An arginine on one of the target's strands lay where the antibody's chains met, hydrogen-bonded by the light chain and flanked by a heavy-chain phenylalanine. The target was a PaaI family thioesterase from Cupriavidus, and the binder an antibody Fv. All structures and binding effects here were predicted by a model, and none was measured.

Target sequence: MSESADWQQRISIVLALPLNVYIGLAWEGSKGGVARTGFVVKQEHLALGSLHAAMLYAAMEATCLFALLPAMGKEDHAVTHDFHASVMRAIGLGETCEIEARVVKHGRSLAFVDAGATAAGNLVATARVTKSIV

Starting design: VH: QVQLQESGPGLVKPSETLSLTCAVSGYSINGDYDWGWIRQPPGKGLEWIGSIFGNGRANYNPSLKSRVTISVDTSKNQFSLKLSSVTAADTAVYYCAGRGGTDFSIGNWGQGTLVTVSS VL: QSVLTQPPSVSAAPGQKVTISCSGSSSIIERNWVSWYQQLPGTAPKKLIYDNNKRESGIPDRFSGSKSGTSATLGITGLQTGDEADYYCGTTPQSSRTVFGGGTKLEIK

Computed backbone of the complex, before any changes:
């Protein structure tokens, strides 16, 4: 294709938001209700010597949106109403955090998306995100 | 259409660094593609080495990660591979490859270049 | 040892059909999309099948793919001598890491 699809442009806009730039979030693809992203833990991301959990929350939330965007209408927006996350492992400086989100259900007004984060192949966090489609 | 062409020395001495470049034509390297390197030892199967997005984010095969660097040169529309501390086991045909952000499969392959590691 | 298992070789006569299997774990096959690549002698691989069962542009409909659970299959009907090649399955789990099967040599007798 010679041009990016509308939803691909929306992903680029979200990646350019200051929070996601600060994280260093990279989009690695979206297809069939699945999206993948990643980032490298930097010094400014640390709390008490390991990755601040909020970095994972923000990255997982964004990745859930990237899983939904290909199937969303051009005029639709997704607003997060519920975010539940558990962080099970610490991640250190220089480690790569890898995130995958999978749409569970894309209803007319609500969408439900699961996300997982891994580092070096080990599960470090999970989230369930509920989005309102407006 | 996206076209990929490998270049670099075909002979590398043991313990030195293997260095290859892939020229991309028909698409901007800054696009939403994931640009990769894959190798195939003679008579053997395919092994993914790593890949890089146009923004510089790279992913590497864990078995090679300590020795591999992939880089992008946006001004030349090229990406590159450096593999350090090579041994005879690194003798292979090296392919550059491309994968679009809407596809989790490799859609574009270079012709491949044989690199022999020998004294 | 490849994390995706393929038979080392299959053979058949012109006009016949073959299937090539590809098996792995749930995290490698079931949760991902399977692709198939053809490598003719002396050439680079090319994509035949993506998204488990979709043919790449220009690939004849005698090539087909399927996936069930942790197993995927490439089917080739109406075999021609030009189909003699190595065939690889592949998936791309997280981190853009592409994983290939060990390859299957198709011999046409």
């Amino acid at each position: 294709m010679s041009e990016s699809a509308d939803w691909q442009q929306r992903i680029s806009i979200v990646l350019a938001l200051p929070l996601n730039v600060y994280i260093g979030l990279a989009w690695e693809g979206s297809k069939g209700g699945v999206a993948r992203t990643g980032f490298v833990v930097k010094q400014e991301h640390l709390a008490l010597g390991s990755l601040h959990a909020a970095m994972l929350y923000a990255a997982m939330e964004a990745t859930c949106l990237f899983a939904l965007l290909p199937a969303m209408g051009k005029e639709d927006h997704a607003v997060t109403h519920d975010f539940h996350a558990s962080v099970m492992r610490a991640i250190g400086l220089g480690e790569t955090c890898e995130i995958e989100a999978r749409v569970v259900k894309h209803g007319r007004s609500l969408a439900f998306v699961d996300a997982g984060a891994t580092a070096a192949g080990n599960l470090v966090a999970t989230a369930r995100v509920t989005k309102s489609i407006v | 259409q996206v076209q990929l062409q490998e270049s670099g020395p075909g002979l590398v001495k043991p313990s030195e660094t293997l260095s290859l470049t892939c020229a991309v034509s028909g698409y901007s390297i800054n696009g939403d593609y994931d640009w990769g390197w894959i190798r195939q030892p003679p008579g053997k199967g395919l092994e993914w080495i790593g890949s890089i997005f146009g923004n510089g984010r790279a992913n590497y095969n864990p078995s090679l990660k300590s020795r591999v660097t992939i880089s992008v040169d946006t001004s030349k529309n090229q990406f590159s591979l450096k593999l350090s501390s090579v041994t005879a086991a690194d003798t292979a045909v090296y392919y550059c490859a491309g994968r679009g952000g809407t596809d989790f499969s490799i859609g574009n392959w270079g012709q491949g270049t044989l690199v022999t590691v020998s004294s | 040892q490849s994390v995706l298992t393929q038979p080392p070789s299959v053979s058949a006569a012109p006009g016949q059909k073959v299937t090539i299997s590809c098996s792995g774990s749930s995290s490698i096959i079931e949760r991902n999309w399977v692709s198939w690549y053809q490598q003719l002698p002396g050439t680079a691989p090319k994509k035949l099948i993506y998204d488990n069962n979709k043919r790449e542009s220009g690939i004849p409909d005698r090539f087909s793919g399927s996936k069930s659970g942790t197993s995927a299959t490439l089917g080739i009907t109406g075999l021609q001598t030009g189909d003699e090649a190595d065939y690889y399955c592949g998936t791309t789990p997280q981190s853009s890491r592409t994983v290939f099967g060990g390859g299957t040599k198709l011999e046409i007798k």

Numbering is sequential along each chain, and binder residues are marked heavy or light. The arginine was target R36. Heavy-chain loops covered the strand running from target A26 to K31 and reached helical W7 and Q8, while light-chain loops extended from target K31 to E98, E100 and R102. Each candidate was made from the best design so far, the incumbent, and compared with it.

Heavy R57→H/light D51→Y was predicted to be very harmful. Heavy R57 had formed a salt bridge with target E28 and lain against A26, G38 and F39, while light D51 had paired with target K31. The candidate could not be placed reliably. A mostly neutral histidine and a tyrosine would give up those charge pairs, though the separate costs were unknown.

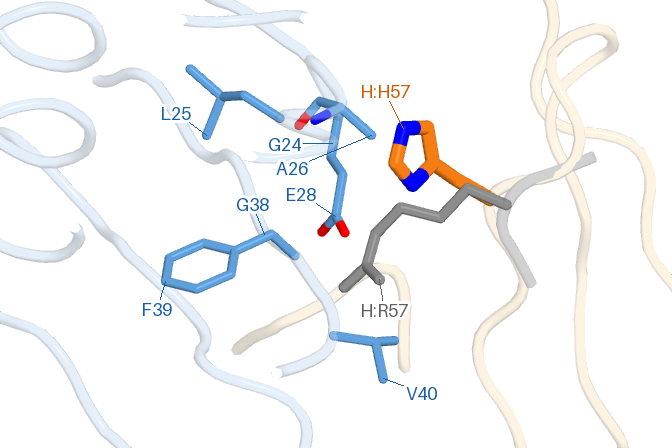
Heavy R57→H overlaid on the earlier pose, with the old side chain gray, the new one orange, and target residues including A26, E28 and F39 blue. Each close-up shows one of several predicted models, with close polar atoms joined by dashes; the text follows the consensus of the predictions, so the two can differ.

Light R31→D/S95→K scored far below the incumbent. Light R31 had made a salt bridge to target E100 and a backbone hydrogen bond to R102, and light S95 had hydrogen-bonded to target E98. No dependable pose emerged. Aspartate facing target E100 plausibly turned attraction into repulsion, but the long lysine may also have fitted poorly.

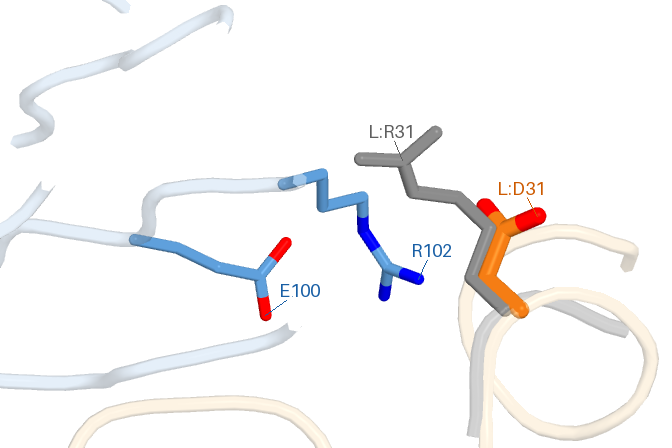
Light R31→D overlaid on the earlier pose, beside target E100 and R102.

Heavy F53→M/light S96→D was predicted to bind much more weakly. The heavy F53 ring had rested on target E28, which light S96 only grazed. The model gave no trustworthy new contacts, so either the lost ring or a carboxylate next to that glutamate could have been responsible.

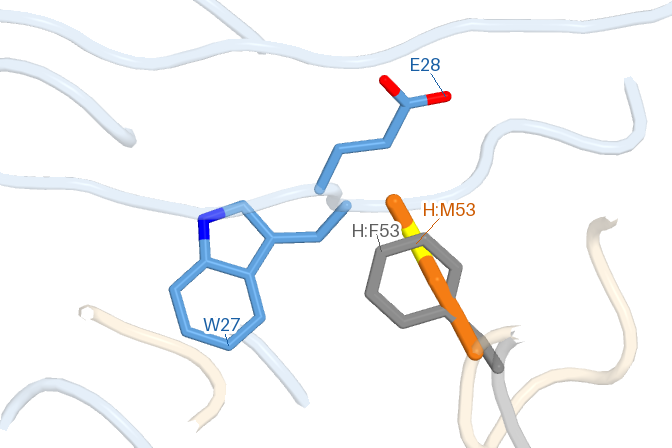
Heavy F53→M overlaid on the earlier pose, near target W27 and E28.

Light N32→G was predicted to destabilize the complex severely. The asparagine, in CDR-L1, had hydrogen-bonded to target R36, and without it the binding geometry became uncertain. As a lone mutation, this showed that the position mattered, probably through the amide's bond to the arginine, although glycine could also have loosened the loop.

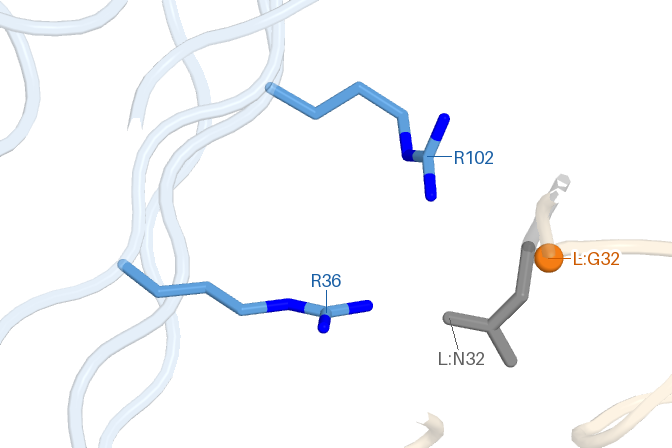
Light N32→G with target R36 and R102.

With heavy F53→L/light S96→D, the candidate scored far below the incumbent. Both original residues had bordered target E28, and again no reliable pose was found. Different replacements for the ring had now fared alike alongside the same aspartate, which cast suspicion on the added negative charge without isolating it.

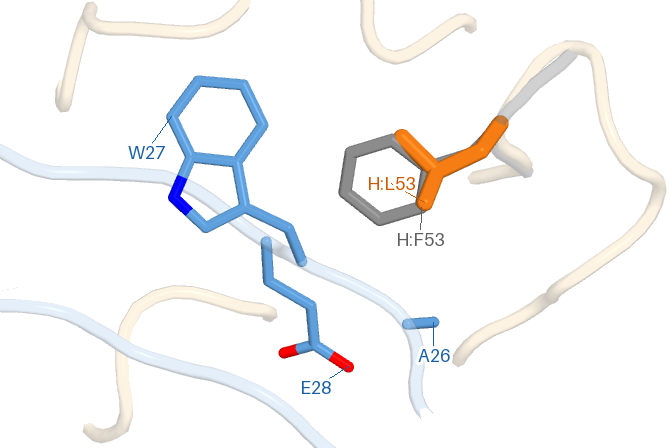
Heavy F53→L overlaid on the earlier pose, by target A26, W27 and E28.

Heavy D103→L/light D51→Y was predicted to be strongly harmful. Heavy D103 had sat at the fringe of target K31, the salt-bridge partner of light D51. The model could not settle on an arrangement. Replacing both acids with bulky neutral groups presumably deprived the lysine of its favorable surroundings.

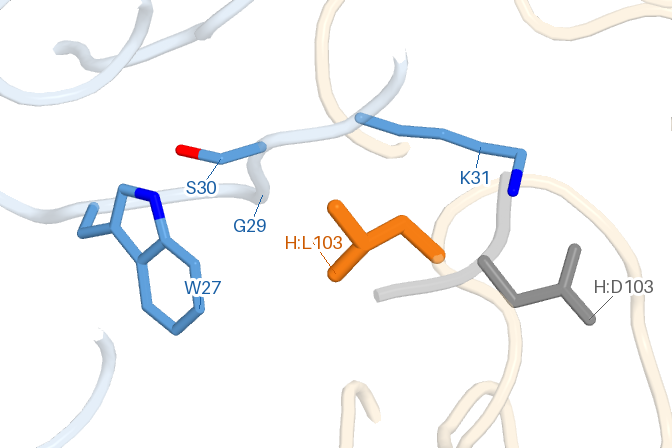
Heavy D103→L overlaid on the earlier pose, with target W27, G29, S30 and K31.

For heavy T102→V/light R31→D, much weaker binding was predicted. Heavy T102 had leaned on target W7, and light R31 had engaged target E100 and R102. The new contacts could not be established. Since valine is close to threonine in shape, the repeated charge reversal seemed the likelier cause.

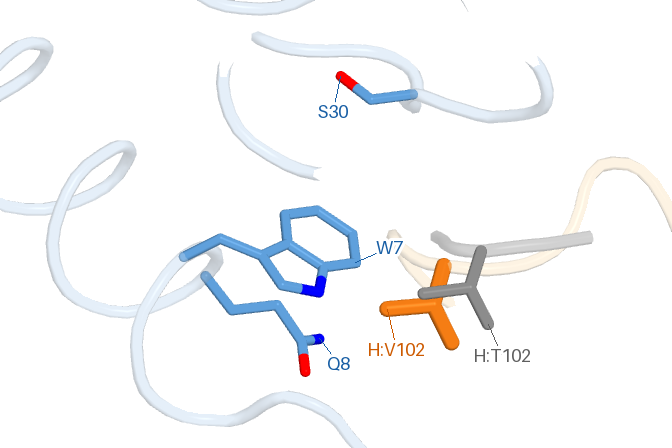
Heavy T102→V near target W7, Q8 and S30.

Heavy F104→N/light D51→Y was predicted to destabilize the complex greatly. The heavy F104 ring had spread over target G29, S30, K31 and R36, a surface that a small amide could hardly cover. No credible pose resulted, but the light D51 salt bridge to target K31 was removed too, leaving the ring's own contribution unresolved.

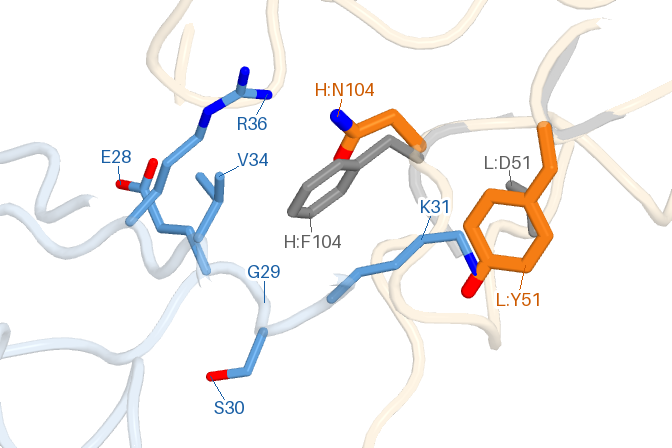
Heavy F104→N/light D51→Y overlaid on the earlier pose, with target G29, S30, K31 and R36.

Heavy F53→L/light P93→Y scored above the incumbent and replaced it. The direct contacts actually thinned: leucine only skimmed target A26, W27 and E28, and tyrosine brushed target R36 without the backbone hydrogen bond that proline had made. Elsewhere, heavy R99 gained a hydrogen bond to the backbone of target E28, and light S96 gained a backbone hydrogen bond with the same residue. The loops may have settled more favorably, though neither mutation could be credited alone. Leucine's acceptance here further implicated light S96→D in the earlier losses.

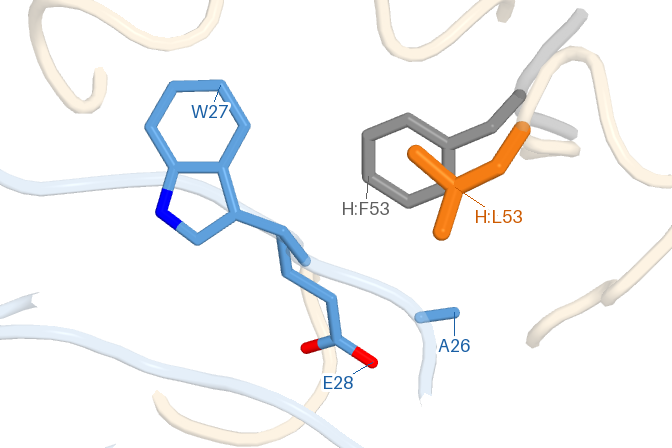
Heavy F53→L beside target A26, W27 and E28.

Light S95→G was predicted to be helpful and was carried forward. Serine had touched and hydrogen-bonded to target E98, whereas glycine made only glancing contact with target E28 and E98. The contacts did not explain the gain; glycine may have allowed CDR-L3 a more comfortable backbone shape.

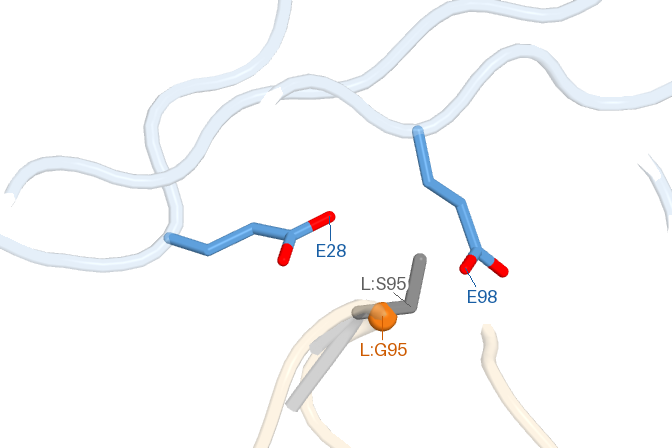
Light S95→G with target E28 and E98.

Heavy R57→K/light Q94→N was predicted to bind far more weakly. In the incumbent, heavy R57 paired with target E28 and lay against G38, while light Q94 hydrogen-bonded to target T118 and the E98 backbone. Although charge and amide chemistry were preserved, the candidate had no convincing placement. Reach or hydrogen-bond geometry apparently mattered at one or both positions.

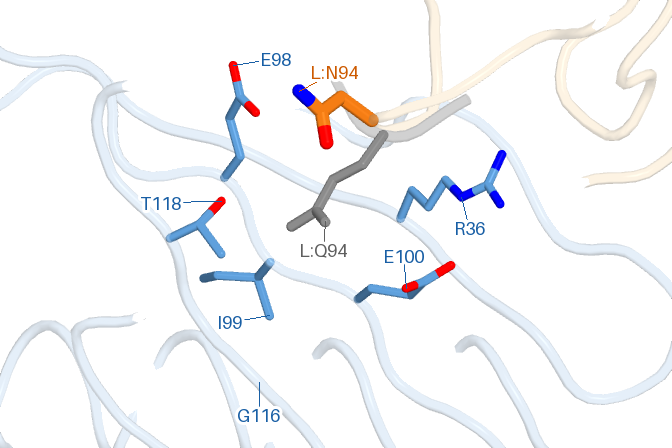
Light Q94→N overlaid on the earlier pose, among target residues including E98, E100 and T118.

Light S96→N was predicted to be harmless but no improvement, so the incumbent stayed. Asparagine still rested against target E28 but lacked serine's backbone hydrogen bond. Heavy T102 also lost contact with target Q8, and light R97 lost a salt bridge to target E98. These interactions seemed to contribute little on balance.

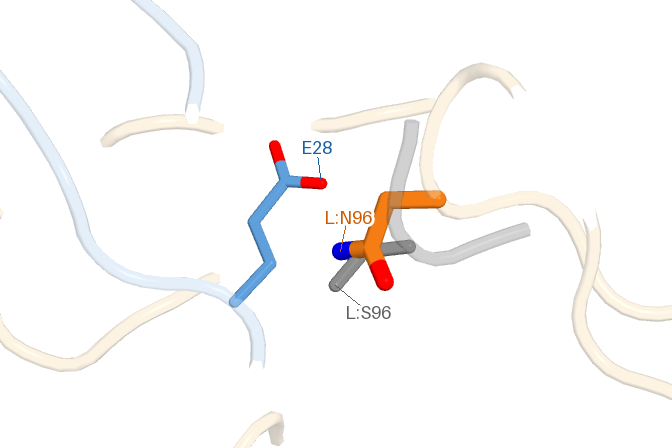
Light S96→N next to target E28.

Heavy G101→L/light Y93→L was predicted to bind much more tightly and became the incumbent. Heavy L101 kept glycine's backbone-to-backbone hydrogen bond with target S30 and added packing against W27 and E28. Light L93, like the tyrosine, hardly reached target R36. Heavy R57 gained contact with target A26 and heavy N59 a hydrogen bond to target E28, while the light S96 backbone bond and light R97 salt bridge disappeared. Extra nonpolar surface against the strand was the most plausible source of the gain, although the heavy mutation was not tested alone.

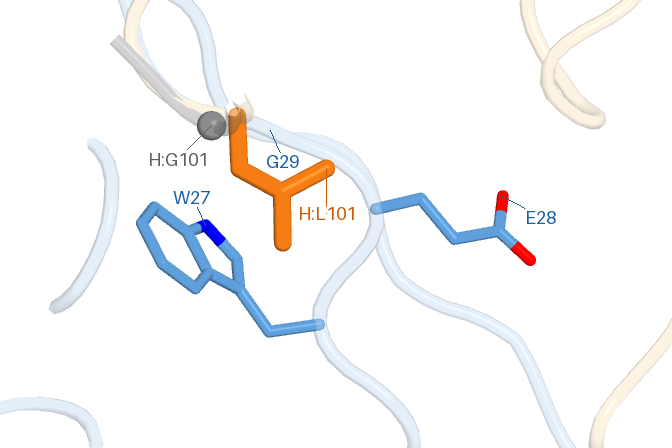
Heavy G101→L with target W27, E28 and G29.

Heavy N55→D/light S96→Q scored far below the incumbent. Heavy position 55 remained at the edge of target A26, and glutamine pressed against target E28 where serine had made only faint contact. Heavy N59 and heavy R99 both lost their hydrogen bonds to that glutamate. The longer side chain may have disturbed this network, or the new acid may have been unwelcome nearby.

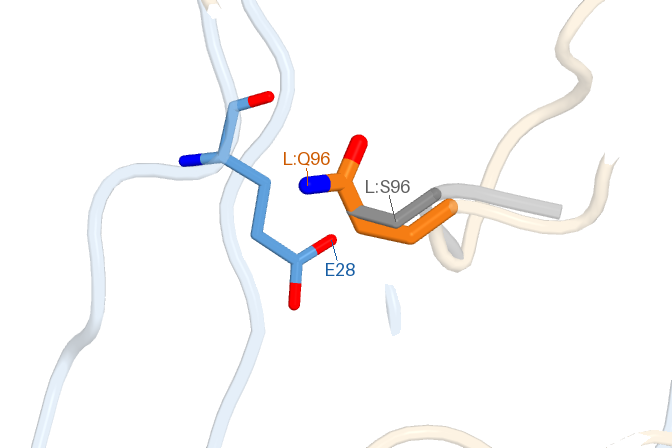
Light S96→Q beside target E28.

On its own, light D51→T was predicted to be very harmful. Aspartate had packed against target K31 and formed a salt bridge with it, while threonine scarcely met it. Heavy D32 also lost contact with target W27, heavy R99 its bond to the target E28 backbone, and light Q94 its packing on target E98. The charge pair thus appeared to help position the whole Fv, consistent with every light D51→Y candidate.

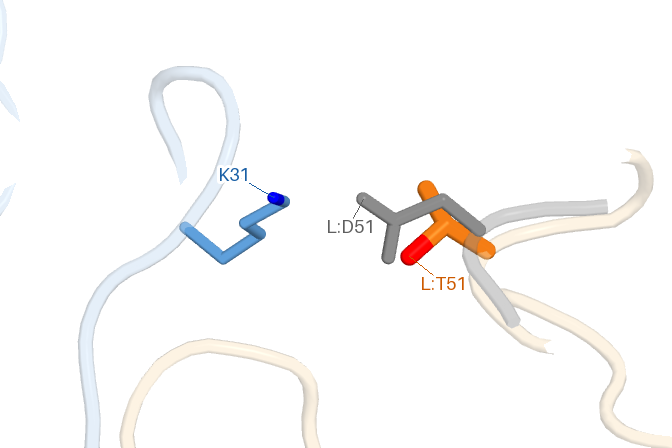
Light D51→T with target K31.

Light L93→Q scored about level with the incumbent and was not adopted. Both side chains made only marginal contact with target R36. With so little of it against the target, this position seemed indifferent to the change in polarity.

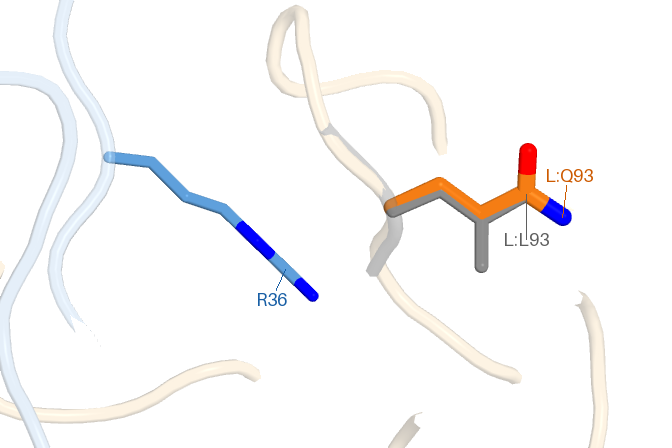
Light L93→Q near target R36.

Heavy T102→Y was predicted to leave binding essentially unchanged, and threonine was kept. Threonine had contacted target W7 and Q8, whereas tyrosine met only W7. Heavy L101 gained packing on target G29, but light Q94 lost its contact with target E100 and its hydrogen bond to T118. The gains and losses may have cancelled.

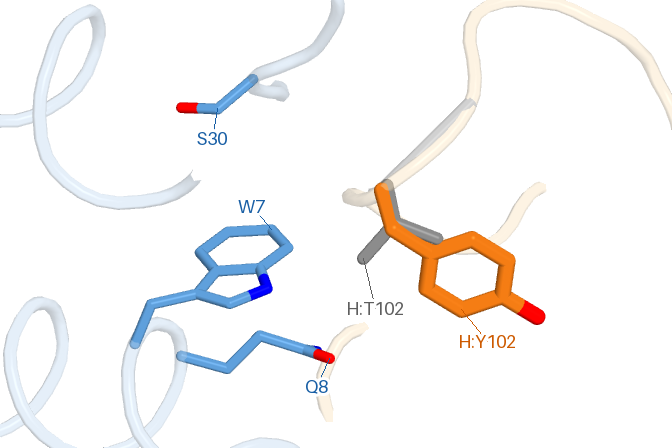
Heavy T102→Y with target W7, Q8 and S30.

The best design overall carried heavy F53→L/G101→L and light P93→L/S95→G. It scored far above the starting design, and its interface was predicted with confidence.

Final design: VH: QVQLQESGPGLVKPSETLSLTCAVSGYSINGDYDWGWIRQPPGKGLEWIGSILGNGRANYNPSLKSRVTISVDTSKNQFSLKLSSVTAADTAVYYCAGRGLTDFSIGNWGQGTLVTVSS VL: QSVLTQPPSVSAAPGQKVTISCSGSSSIIERNWVSWYQQLPGTAPKKLIYDNNKRESGIPDRFSGSKSGTSATLGITGLQTGDEADYYCGTTLQGSRTVFGGGTKLEIK

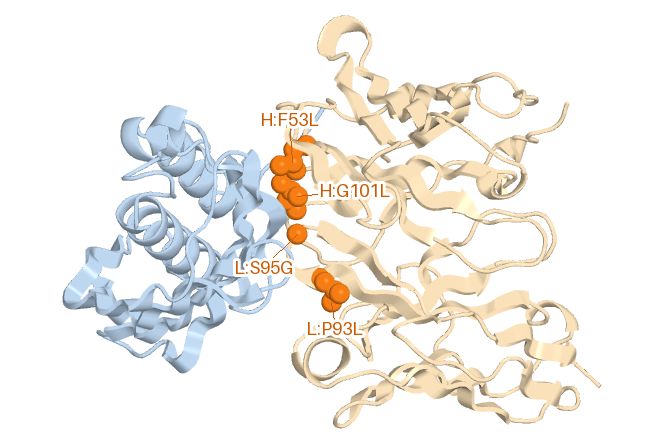
The whole final complex, with the target pale blue, the binder pale orange, and side chains that differ from the start as orange spheres.

The predictions favored a binder that packed along the strand from target W27 to K31 and supplied polar partners for the surrounding charges. Single mutations gave the firmest support to an aspartate at light 51 for target K31 and an asparagine at light 32 for target R36. Paired mutations suggested a leucine at heavy 101 with its backbone bond to target S30 intact, an aromatic ring at heavy 104, arginines at heavy 57 and light 31, and a glutamine at light 94 to reach target T118. The hydrogen bonds from heavy N59 and R99 to target E28 also looked worth preserving.

Glycine was preferred to serine at light 95, while light 93 and heavy 102 tolerated different side chains. The predictions disfavored removing the partners of target K31 and R36 and, less certainly, adding acids near target E28 or E100, crowding target E28 from light 96, or shortening side chains whose polar tips reached the target.